Researcher: The target is an RNase III domain-containing protein from Penicillium atrosanguineum.

Target sequence: MPCFLASEQIQVLEETLNYTFKDKALLSRVFEAASSTSTPEGNKRLALLGRSLLGFLRNLKSVEQDLAVVDMNSHFLRNSAAKRLATLGFTKSLQQFIRVNPASSLTDHVSDKLMALSMEALLAAVFLDCQRDLTITCEFATGLRIL

Starting minibinder: RRRDDDDDDDDDLWFWDDDDDEDLINFIRRAYRRLRRRRRRSRNKDDDRAFYRAFIQFTYDLLQYQLDKFDRD

Backbone model:
């Protein structure tokens, strides 16, 4: 799959994320919406992996911090988790890198759901790019306030 | 007794869509039902701790399932 991000966009992304990808094409795949590519799934495989990873990392952090009140609903509630991830992504202006269908008659606005999927895909991409190192991934997620 | 409570929680699962792998959905639903039953039966701090341990194990099992699937592509 061709990388649609220019070298300048990749540099801005890596500075914003405070992570330098070994596989730049992997970073590009993070931001491909399903509707925007010849690949019908887009970033969904990465997002599903990242969603599982985030759930596990949140549990480890809760145990590490000995949190007395762990709201299990915050780990499973779809809407509040997606809104928080989307807010983080929009705060970092990541919407400018998300590829949506340019030929659509609909607005090209990046939805909360799409931004949340992209944030989950991003977490998975870092995990894969750093050779599945949970420590590096956790540091990345904490630095980006995903955790 | 839990029969009345089971039908409204599918929307609480981690952004999992109907389009996802049917085996994955069944794995999540089975594990989630077990976790929810344990949560509803929790009456004290020891029960709470056992529930959190089971929940952590579930998230680890789900991660391993997804990694195995990702590798089989």
């Amino acid at each position: 799959m061709p990388c649609f991000l220019a070298s300048e966009q990749i540099q801005v992304l890596e500075e914003t994320l405070n992570y330098t990808f070994k596989d730049k094409a992997l970073l590009s795949r993070v931001f491909e919406a399903a509707s925007s590519t010849s690949t019908p799934e887009g970033n969904k495989r990465l997002a599903l992996l990242g969603r599982s990873l985030l759930g596990f990392l949140r549990n480890l952090k809760s145990v590490e911090q000995d949190l007395a009140v762990v709201d299990m609903n915050s780990h499973f509630l779809r809407n509040s988790a997606a809104k928080r991830l989307a807010t983080l992504g929009f705060t970092k202006s990541l919407q400018q890198f998300i590829r949506v269908n340019p030929a659509s008659s609909l607005t090209d606005h990046v939805s909360d759901k799409l931004m949340a999927l992209s944030m989950e895909a991003l977490l998975a991409a870092v995990f894969l790019d750093c050779q599945r190192d949970l420590t590096i991934t956790c540091e990345f997620a904490t630095g980006l306030r995903i955790l | 007794r839990r029969r009345d409570d089971d039908d409204d929680d599918d929307d609480d699962l981690w952004f999992w869509d109907d389009d996802d792998d049917e085996d994955l959905i069944n794995f999540i639903r089975r594990a989630y039902r077990r976790l929810r039953r344990r949560r509803r039966r929790s009456r004290n701090k020891d029960d709470d701790r056992a529930f959190y341990r089971a929940f952590i194990q579930f998230t680890y099992d789900l991660l391993q399932y997804q990694l195995d699937k990702f590798d089989r592509d």

Modeller: All structures and binding effects here come from prediction, and none from a laboratory measurement.

Researcher: What happens with D12E in the binder's first helix, plus F58H, F70L and D71F in its third?

Modeller: That variant comes out far behind the start in the prediction, with no reliable placement on the target. Originally D12 only grazes the target, F58 rests on target F76, F70 nestles among target R45, L46, L49 and L128, and D71 forms a salt bridge with target R132. Giving up both aromatic packing and a charge pair may be too costly.

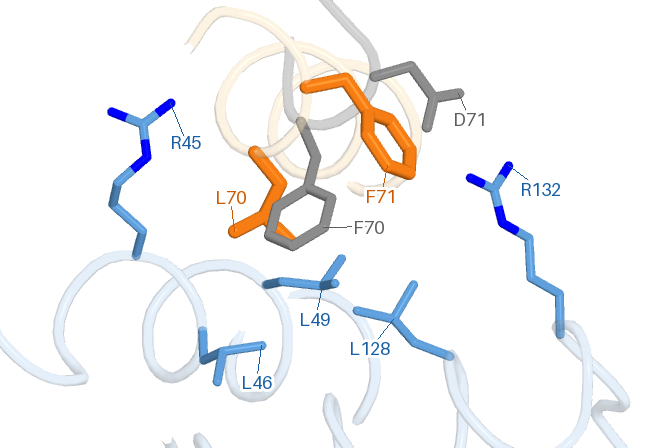
F70L and D71F beside target R45, L46, L49, L128 and R132, with old side chains gray, new ones orange and target residues blue. Only one of the repeated predictions is pictured each time, with dashes for its possible hydrogen bonds; the text goes by what most predictions agree on, which may be fewer bonds.

Researcher: And F15Y in the binder's loop, with Y52F and F58E in helix three?

Modeller: These are predicted to be very harmful, and the binder's position is again uncertain. In the start, F15 lies against target R51 and R78, and Y52 against target V70 and M72. A charge at 58 seems a poor partner for target F76, but its effect isn't isolated.

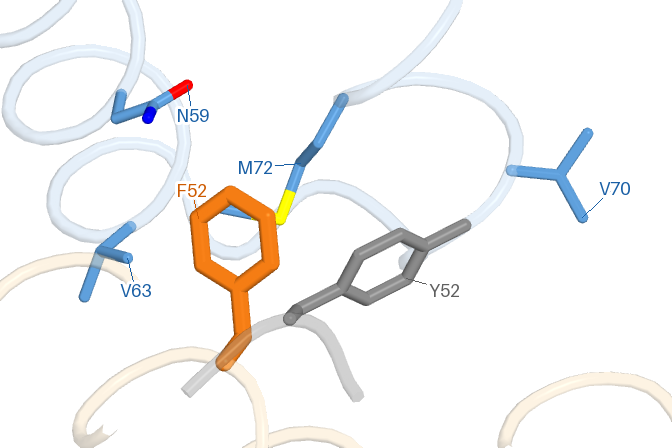
Y52F near target V70 and M72.

Researcher: What about the loop mutation W16M, with I56Y and Y60L in helix three?

Modeller: The variant comes out behind in the prediction. Previously W16 covers target L48 and R51, I56 meets target N59 and V63, and Y60 meets target F56. These hydrophobic swaps might disturb the fit, but without a dependable model of the complex, the cause stays open.

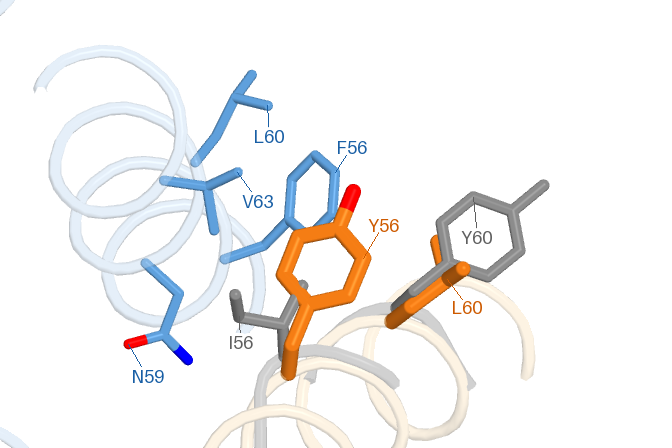
I56Y and Y60L near target F56, N59, L60 and V63.

Researcher: Suppose helix three takes F58L, T59V and D71W.

Modeller: That is predicted to be harmful, with no trustworthy binding position. Valine lacks the hydroxyl that lets T59 hydrogen-bond to target N59, tryptophan cannot form a salt bridge with target R132, and leucine offers target F76 no ring. Any of these could matter.

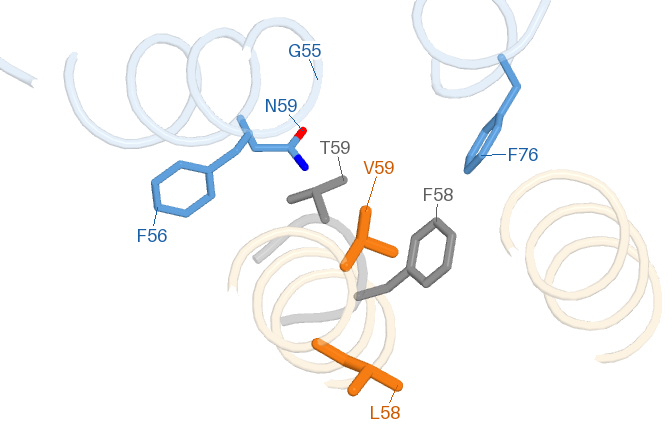
F58L and T59V near target G55, F56, N59 and F76, with the variant overlaid on the earlier design's pose.

Researcher: How do D6L in helix one and Y52R and T59S in helix three fare?

Modeller: They come out ahead in the prediction, giving the best design so far. Where tyrosine lay against target V70 and M72, R52 meets V69 and M72, pairs with D66 and hydrogen-bonds to the backbone of L67. A long, positive side chain appears to suit that target loop. S59 keeps the hydrogen bond to target N59, while position 6 makes no lasting contact either way.

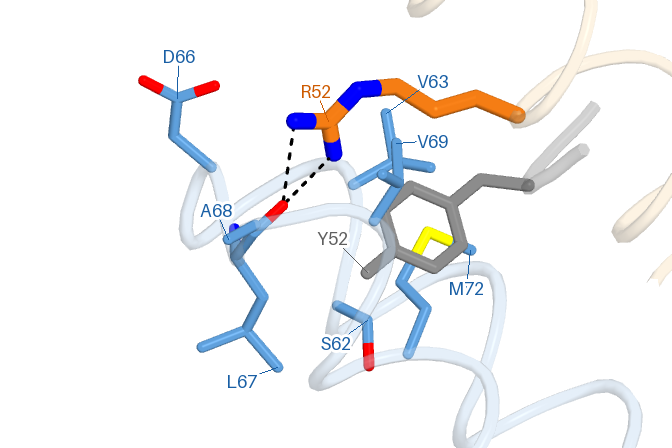
Y52R beside target D66, L67, V69 and M72.

Researcher: From there, what about L13I in helix one and R52Y?

Modeller: The pair is predicted to be harmful. Tyrosine touches target V70 but gives up the salt bridge and backbone hydrogen bond, which supports the case for a positive residue. However, I13 also loses leucine's contact with target L77, so the blame may be shared.

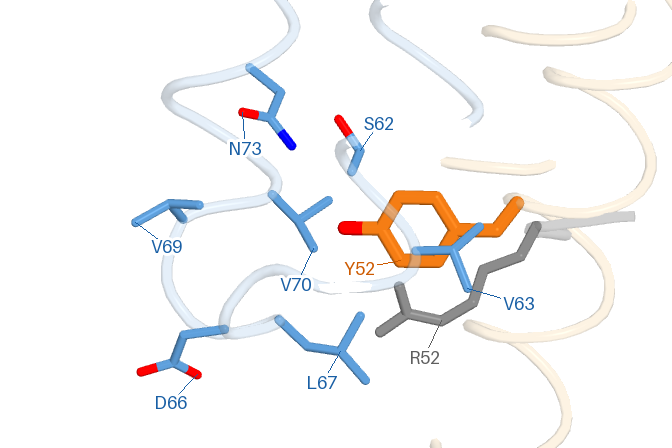
R52Y near target D66, L67, V69 and V70.

Researcher: And Y32L in helix two with L63F in helix three?

Modeller: This variant comes out ahead in the prediction and is carried forward. F63 keeps leucine's contacts with target S52, L53 and F56 and also reaches L49 and F127, plausibly filling this largely hydrophobic patch better. L32 stays on target L77 but loses tyrosine's hydrogen bond to target N73.

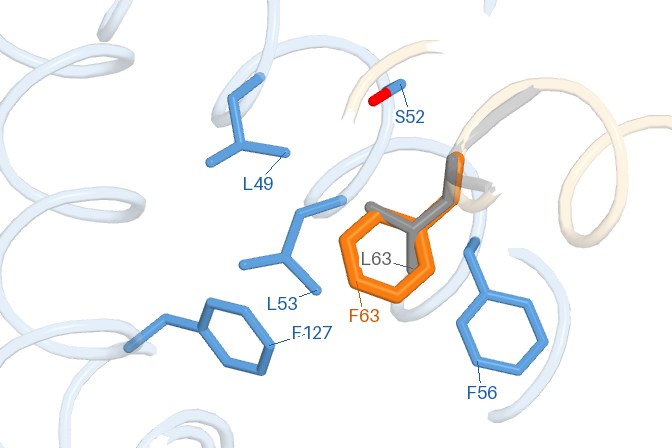
L63F among target L49, S52, L53, F56 and F127.

Researcher: What do D12E, W16S and R52K do?

Modeller: Together they are predicted to be helpful, making this the best design so far. Like arginine, K52 bonds to the backbone of target L67 and touches M72; it adds V63, V69 and a D66 salt bridge that the preceding model lacks. Position 12 remains peripheral, and S16 mostly gives up tryptophan's contacts with target R51 and S52, so that ring seems dispensable.

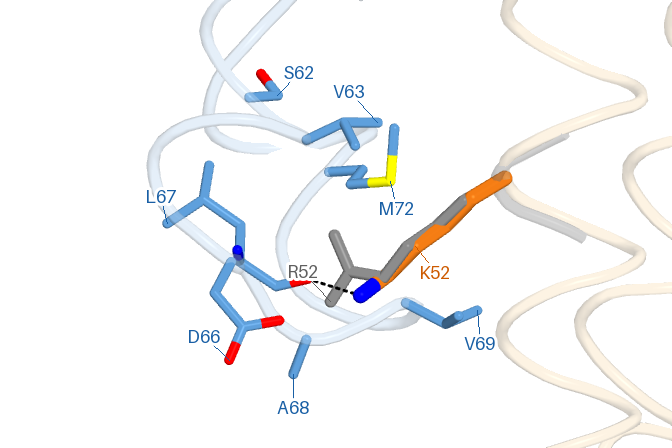
R52K beside target V63, D66, L67, V69 and M72.

Researcher: How about D48W, I56Q and F63I, all in helix three?

Modeller: The prediction puts them far behind, and cannot place the binder reliably. Beforehand, D48 touches target V69, I56 meets target N59, L60 and V63, and F63 spans its patch. A polar residue at 56 and a smaller, branched one at 63 may both undermine hydrophobic packing.

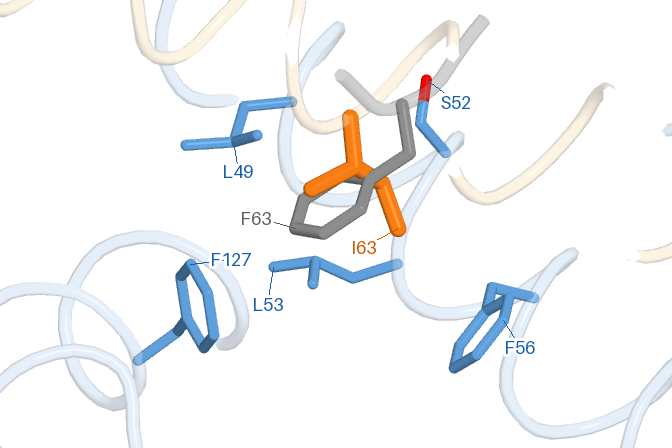
F63I among target L49, S52, L53, F56 and F127.

Researcher: And I56L with Y60W?

Modeller: They are predicted to be harmless but bring no clear gain, so neither is kept. L56 retains isoleucine's contacts and adds target F56, while W60 rests on F56 as tyrosine does. Both swaps preserve the side chain's character, which may explain the tolerance.

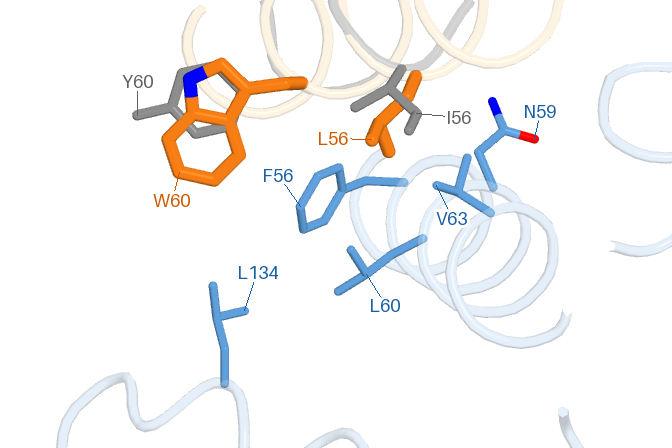
I56L and Y60W near target F56, N59, L60 and V63.

Researcher: What if Y60W comes with L13Y, K52R and, in helix three, Q66R?

Modeller: That combination comes out ahead in the prediction, and all four are kept. Leucine 13 lay on target F76, L77 and S80; tyrosine keeps F76 and hydrogen-bonds to the backbone of target R51 and G55, adding polar anchoring to ring packing. R66 trades glutamine's packing on target L49 and S52 for L48 and a hydrogen bond to S52. W60 stays on target F56. R52 lacks lysine's salt bridge here, so that charge pair seems optional.

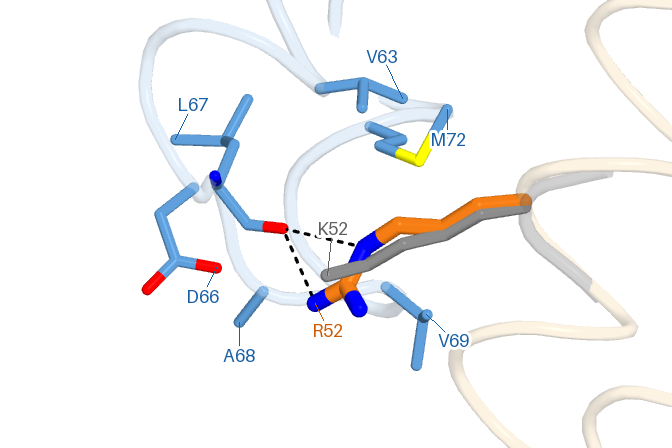
K52R beside target V63, D66, L67, V69 and M72.

Researcher: What about W14L in helix one and R36A in helix two?

Modeller: These are predicted to be harmful. W14 lies across target G55 and F76, whereas L14 meets L77 and makes a backbone hydrogen bond with R51. The binder shifts, and R66 loses its bond to target S52. Position 36 has little contact either way, so the missing ring is the likelier cause.

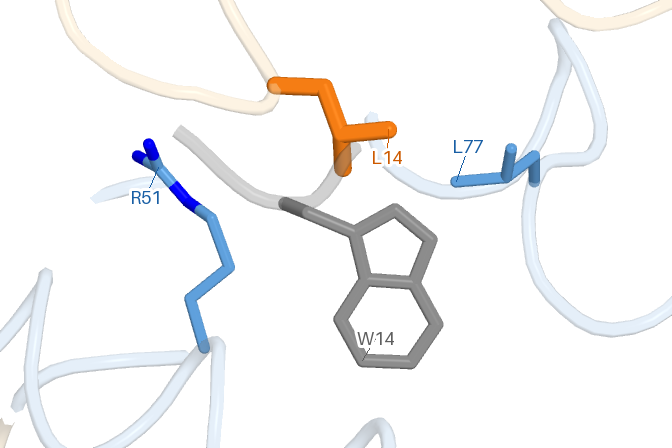
W14L near target R51 and L77, with the old binder overlaid on the new pose.

Researcher: And L6R, the loop mutation D17M, and F51L in helix three?

Modeller: The variant falls behind in the prediction. L6 by now touches target N73, and arginine loses that. M17 drops a faint contact with target K113, while L51 meets target V69 as phenylalanine does. These modest changes don't clearly explain the result.

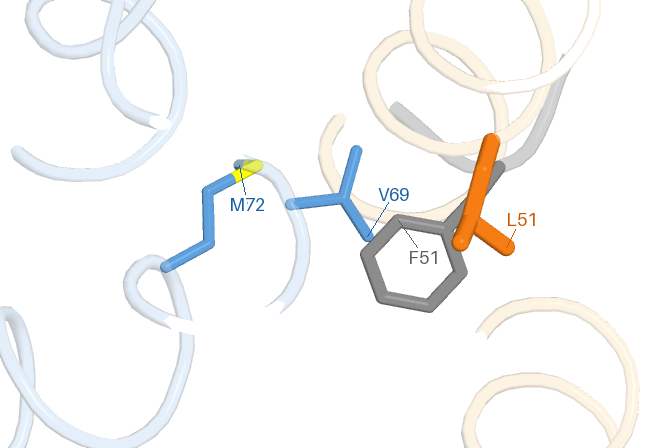
F51L beside target V69 and M72.

Researcher: How do D10A in helix one and F51Y and F55M in helix three compare?

Modeller: They are predicted to be helpful and become the best design so far. A10 keeps target L77 and adds N73, perhaps because a small, uncharged residue sits more easily there. Y51 extends from target V69 to M72. M55 keeps its backbone hydrogen bond and packing with target N59 but leaves F76. Binder D7 also gains a hydrogen bond to target N73. No mutation can take sole credit.

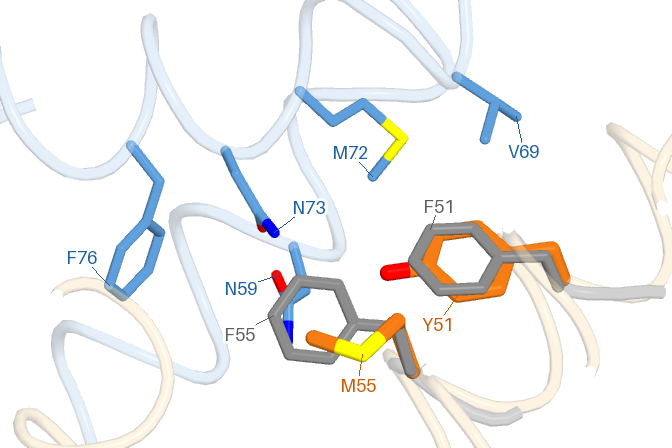
F55M and F51Y near target N59, V69, M72, N73 and F76.

Researcher: What follows from Y13L and S16N?

Modeller: That pair comes out behind in the prediction. Leucine touches target F76, L77 and S80 but loses tyrosine's hydrogen bonds to R51 and G55. N16 rests on target L48 just as serine does, which points to position 13 as the probable cause.

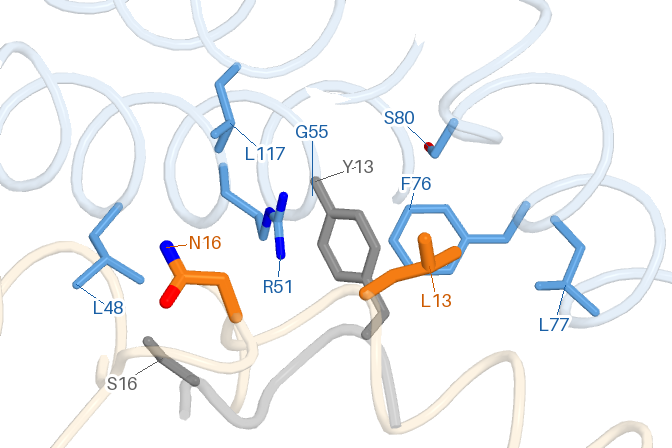
Y13L and S16N near target L48, R51, G55, F76 and L77.

Researcher: And L6V, A10S and F70V?

Modeller: The predicted effect is harmful. V6 loses leucine's contact with target S74, and S10 leaves target L77 and only brushes N73. F70 sits among target R45, L46, L49 and L128, but valine merely grazes L49, apparently too short to fill the site.

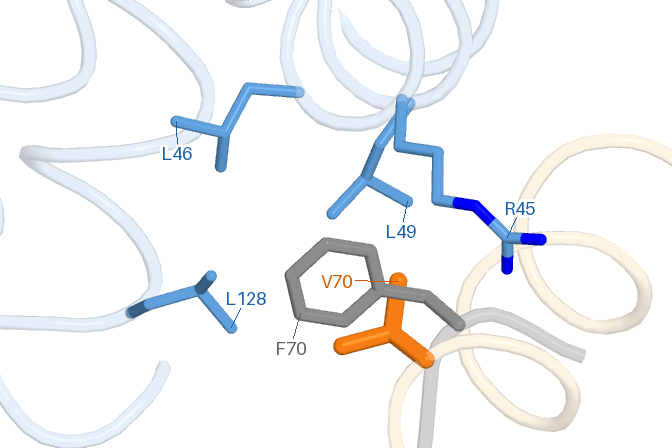
F70V among target R45, L46, L49 and L128.

Researcher: What about M55F, R66M and L67A along helix three?

Modeller: They come out far behind in the prediction. Alanine loses most of leucine's packing on target L49 and F127. M66 touches target L48, L49 and S52 but lacks arginine's hydrogen bond. F55 reaches target M72, N73 and F76, so extra contact there evidently doesn't rescue the variant.

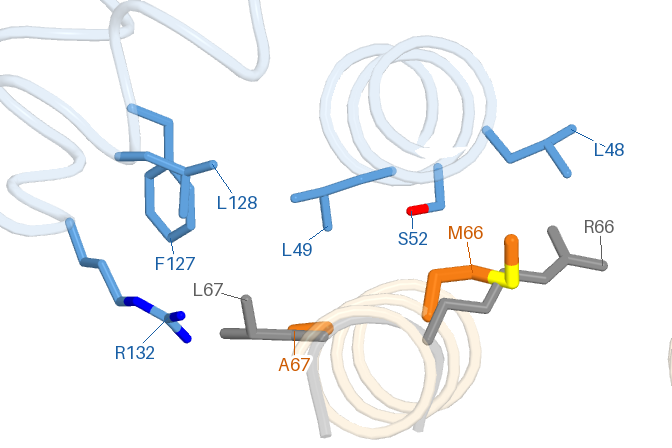
R66M and L67A near target L48, L49, S52 and F127.

Researcher: And R3D in helix one, with W14L and F70Y?

Modeller: These are predicted to be very harmful. Position 3 has no lasting contact either way, and Y70 keeps phenylalanine's contacts. L14 loses target G55 and F76, and neighbouring Y13 loses a hydrogen bond to target R51. That again implicates the missing tryptophan, though a cost from the hydroxyl at 70 remains possible.

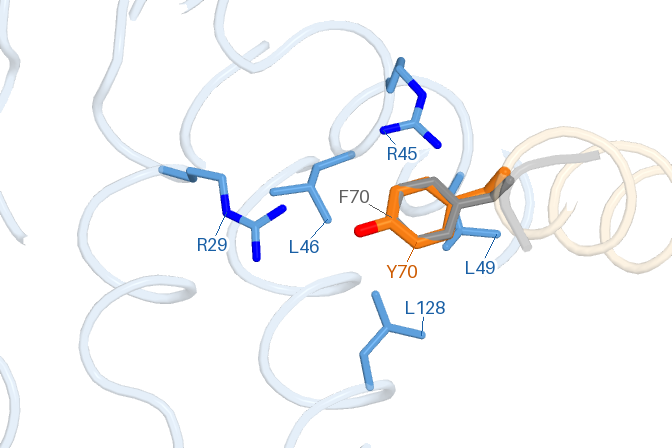
F70Y among target R45, L46, L49 and L128.

Researcher: Which design is best overall?

Modeller: The one that adds D10A, F51Y and F55M to the mutations kept before it. It comes out far ahead of the start in the prediction, with a confidently modelled interface.

Final sequence: RRRDDLDDDADEYWFSDDDDDEDLINFIRRALRRLRRRRRRSRNKDDDRAYRRAMIQFSWDLFQYRLDKFDRD

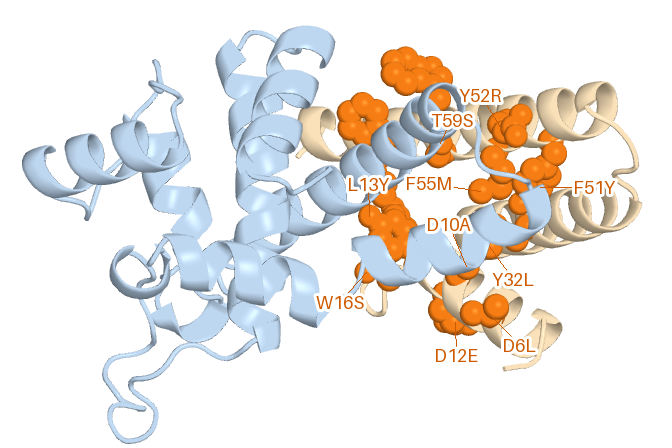
The final complex, with the target pale blue, the binder pale orange and side chains that differ from the start as orange spheres.

Researcher: What does this target want from a binder?

Modeller: The predictions favor large hydrophobic residues along binder helix three: F63 and L67 against target L49 and F127, F70 between target L46 and L128, and isoleucine or leucine at 56 with an aromatic at 60 over target F56. Around these, they favor arginine or lysine at 52 for the target loop at L67, a small hydroxyl-bearing residue at 59 for target N59, R66 for target S52, and D71 for target R132. In helix one, they favor Y13 bonding to the backbone of target R51 and G55, with W14 covering target F76.

They disfavor shrinking binder positions 13, 14, 63, 67 or 70, and replacing F58 or D71, although F58 makes no target contact in the final model. Every variant combines mutations, so these preferences for individual positions remain inferences.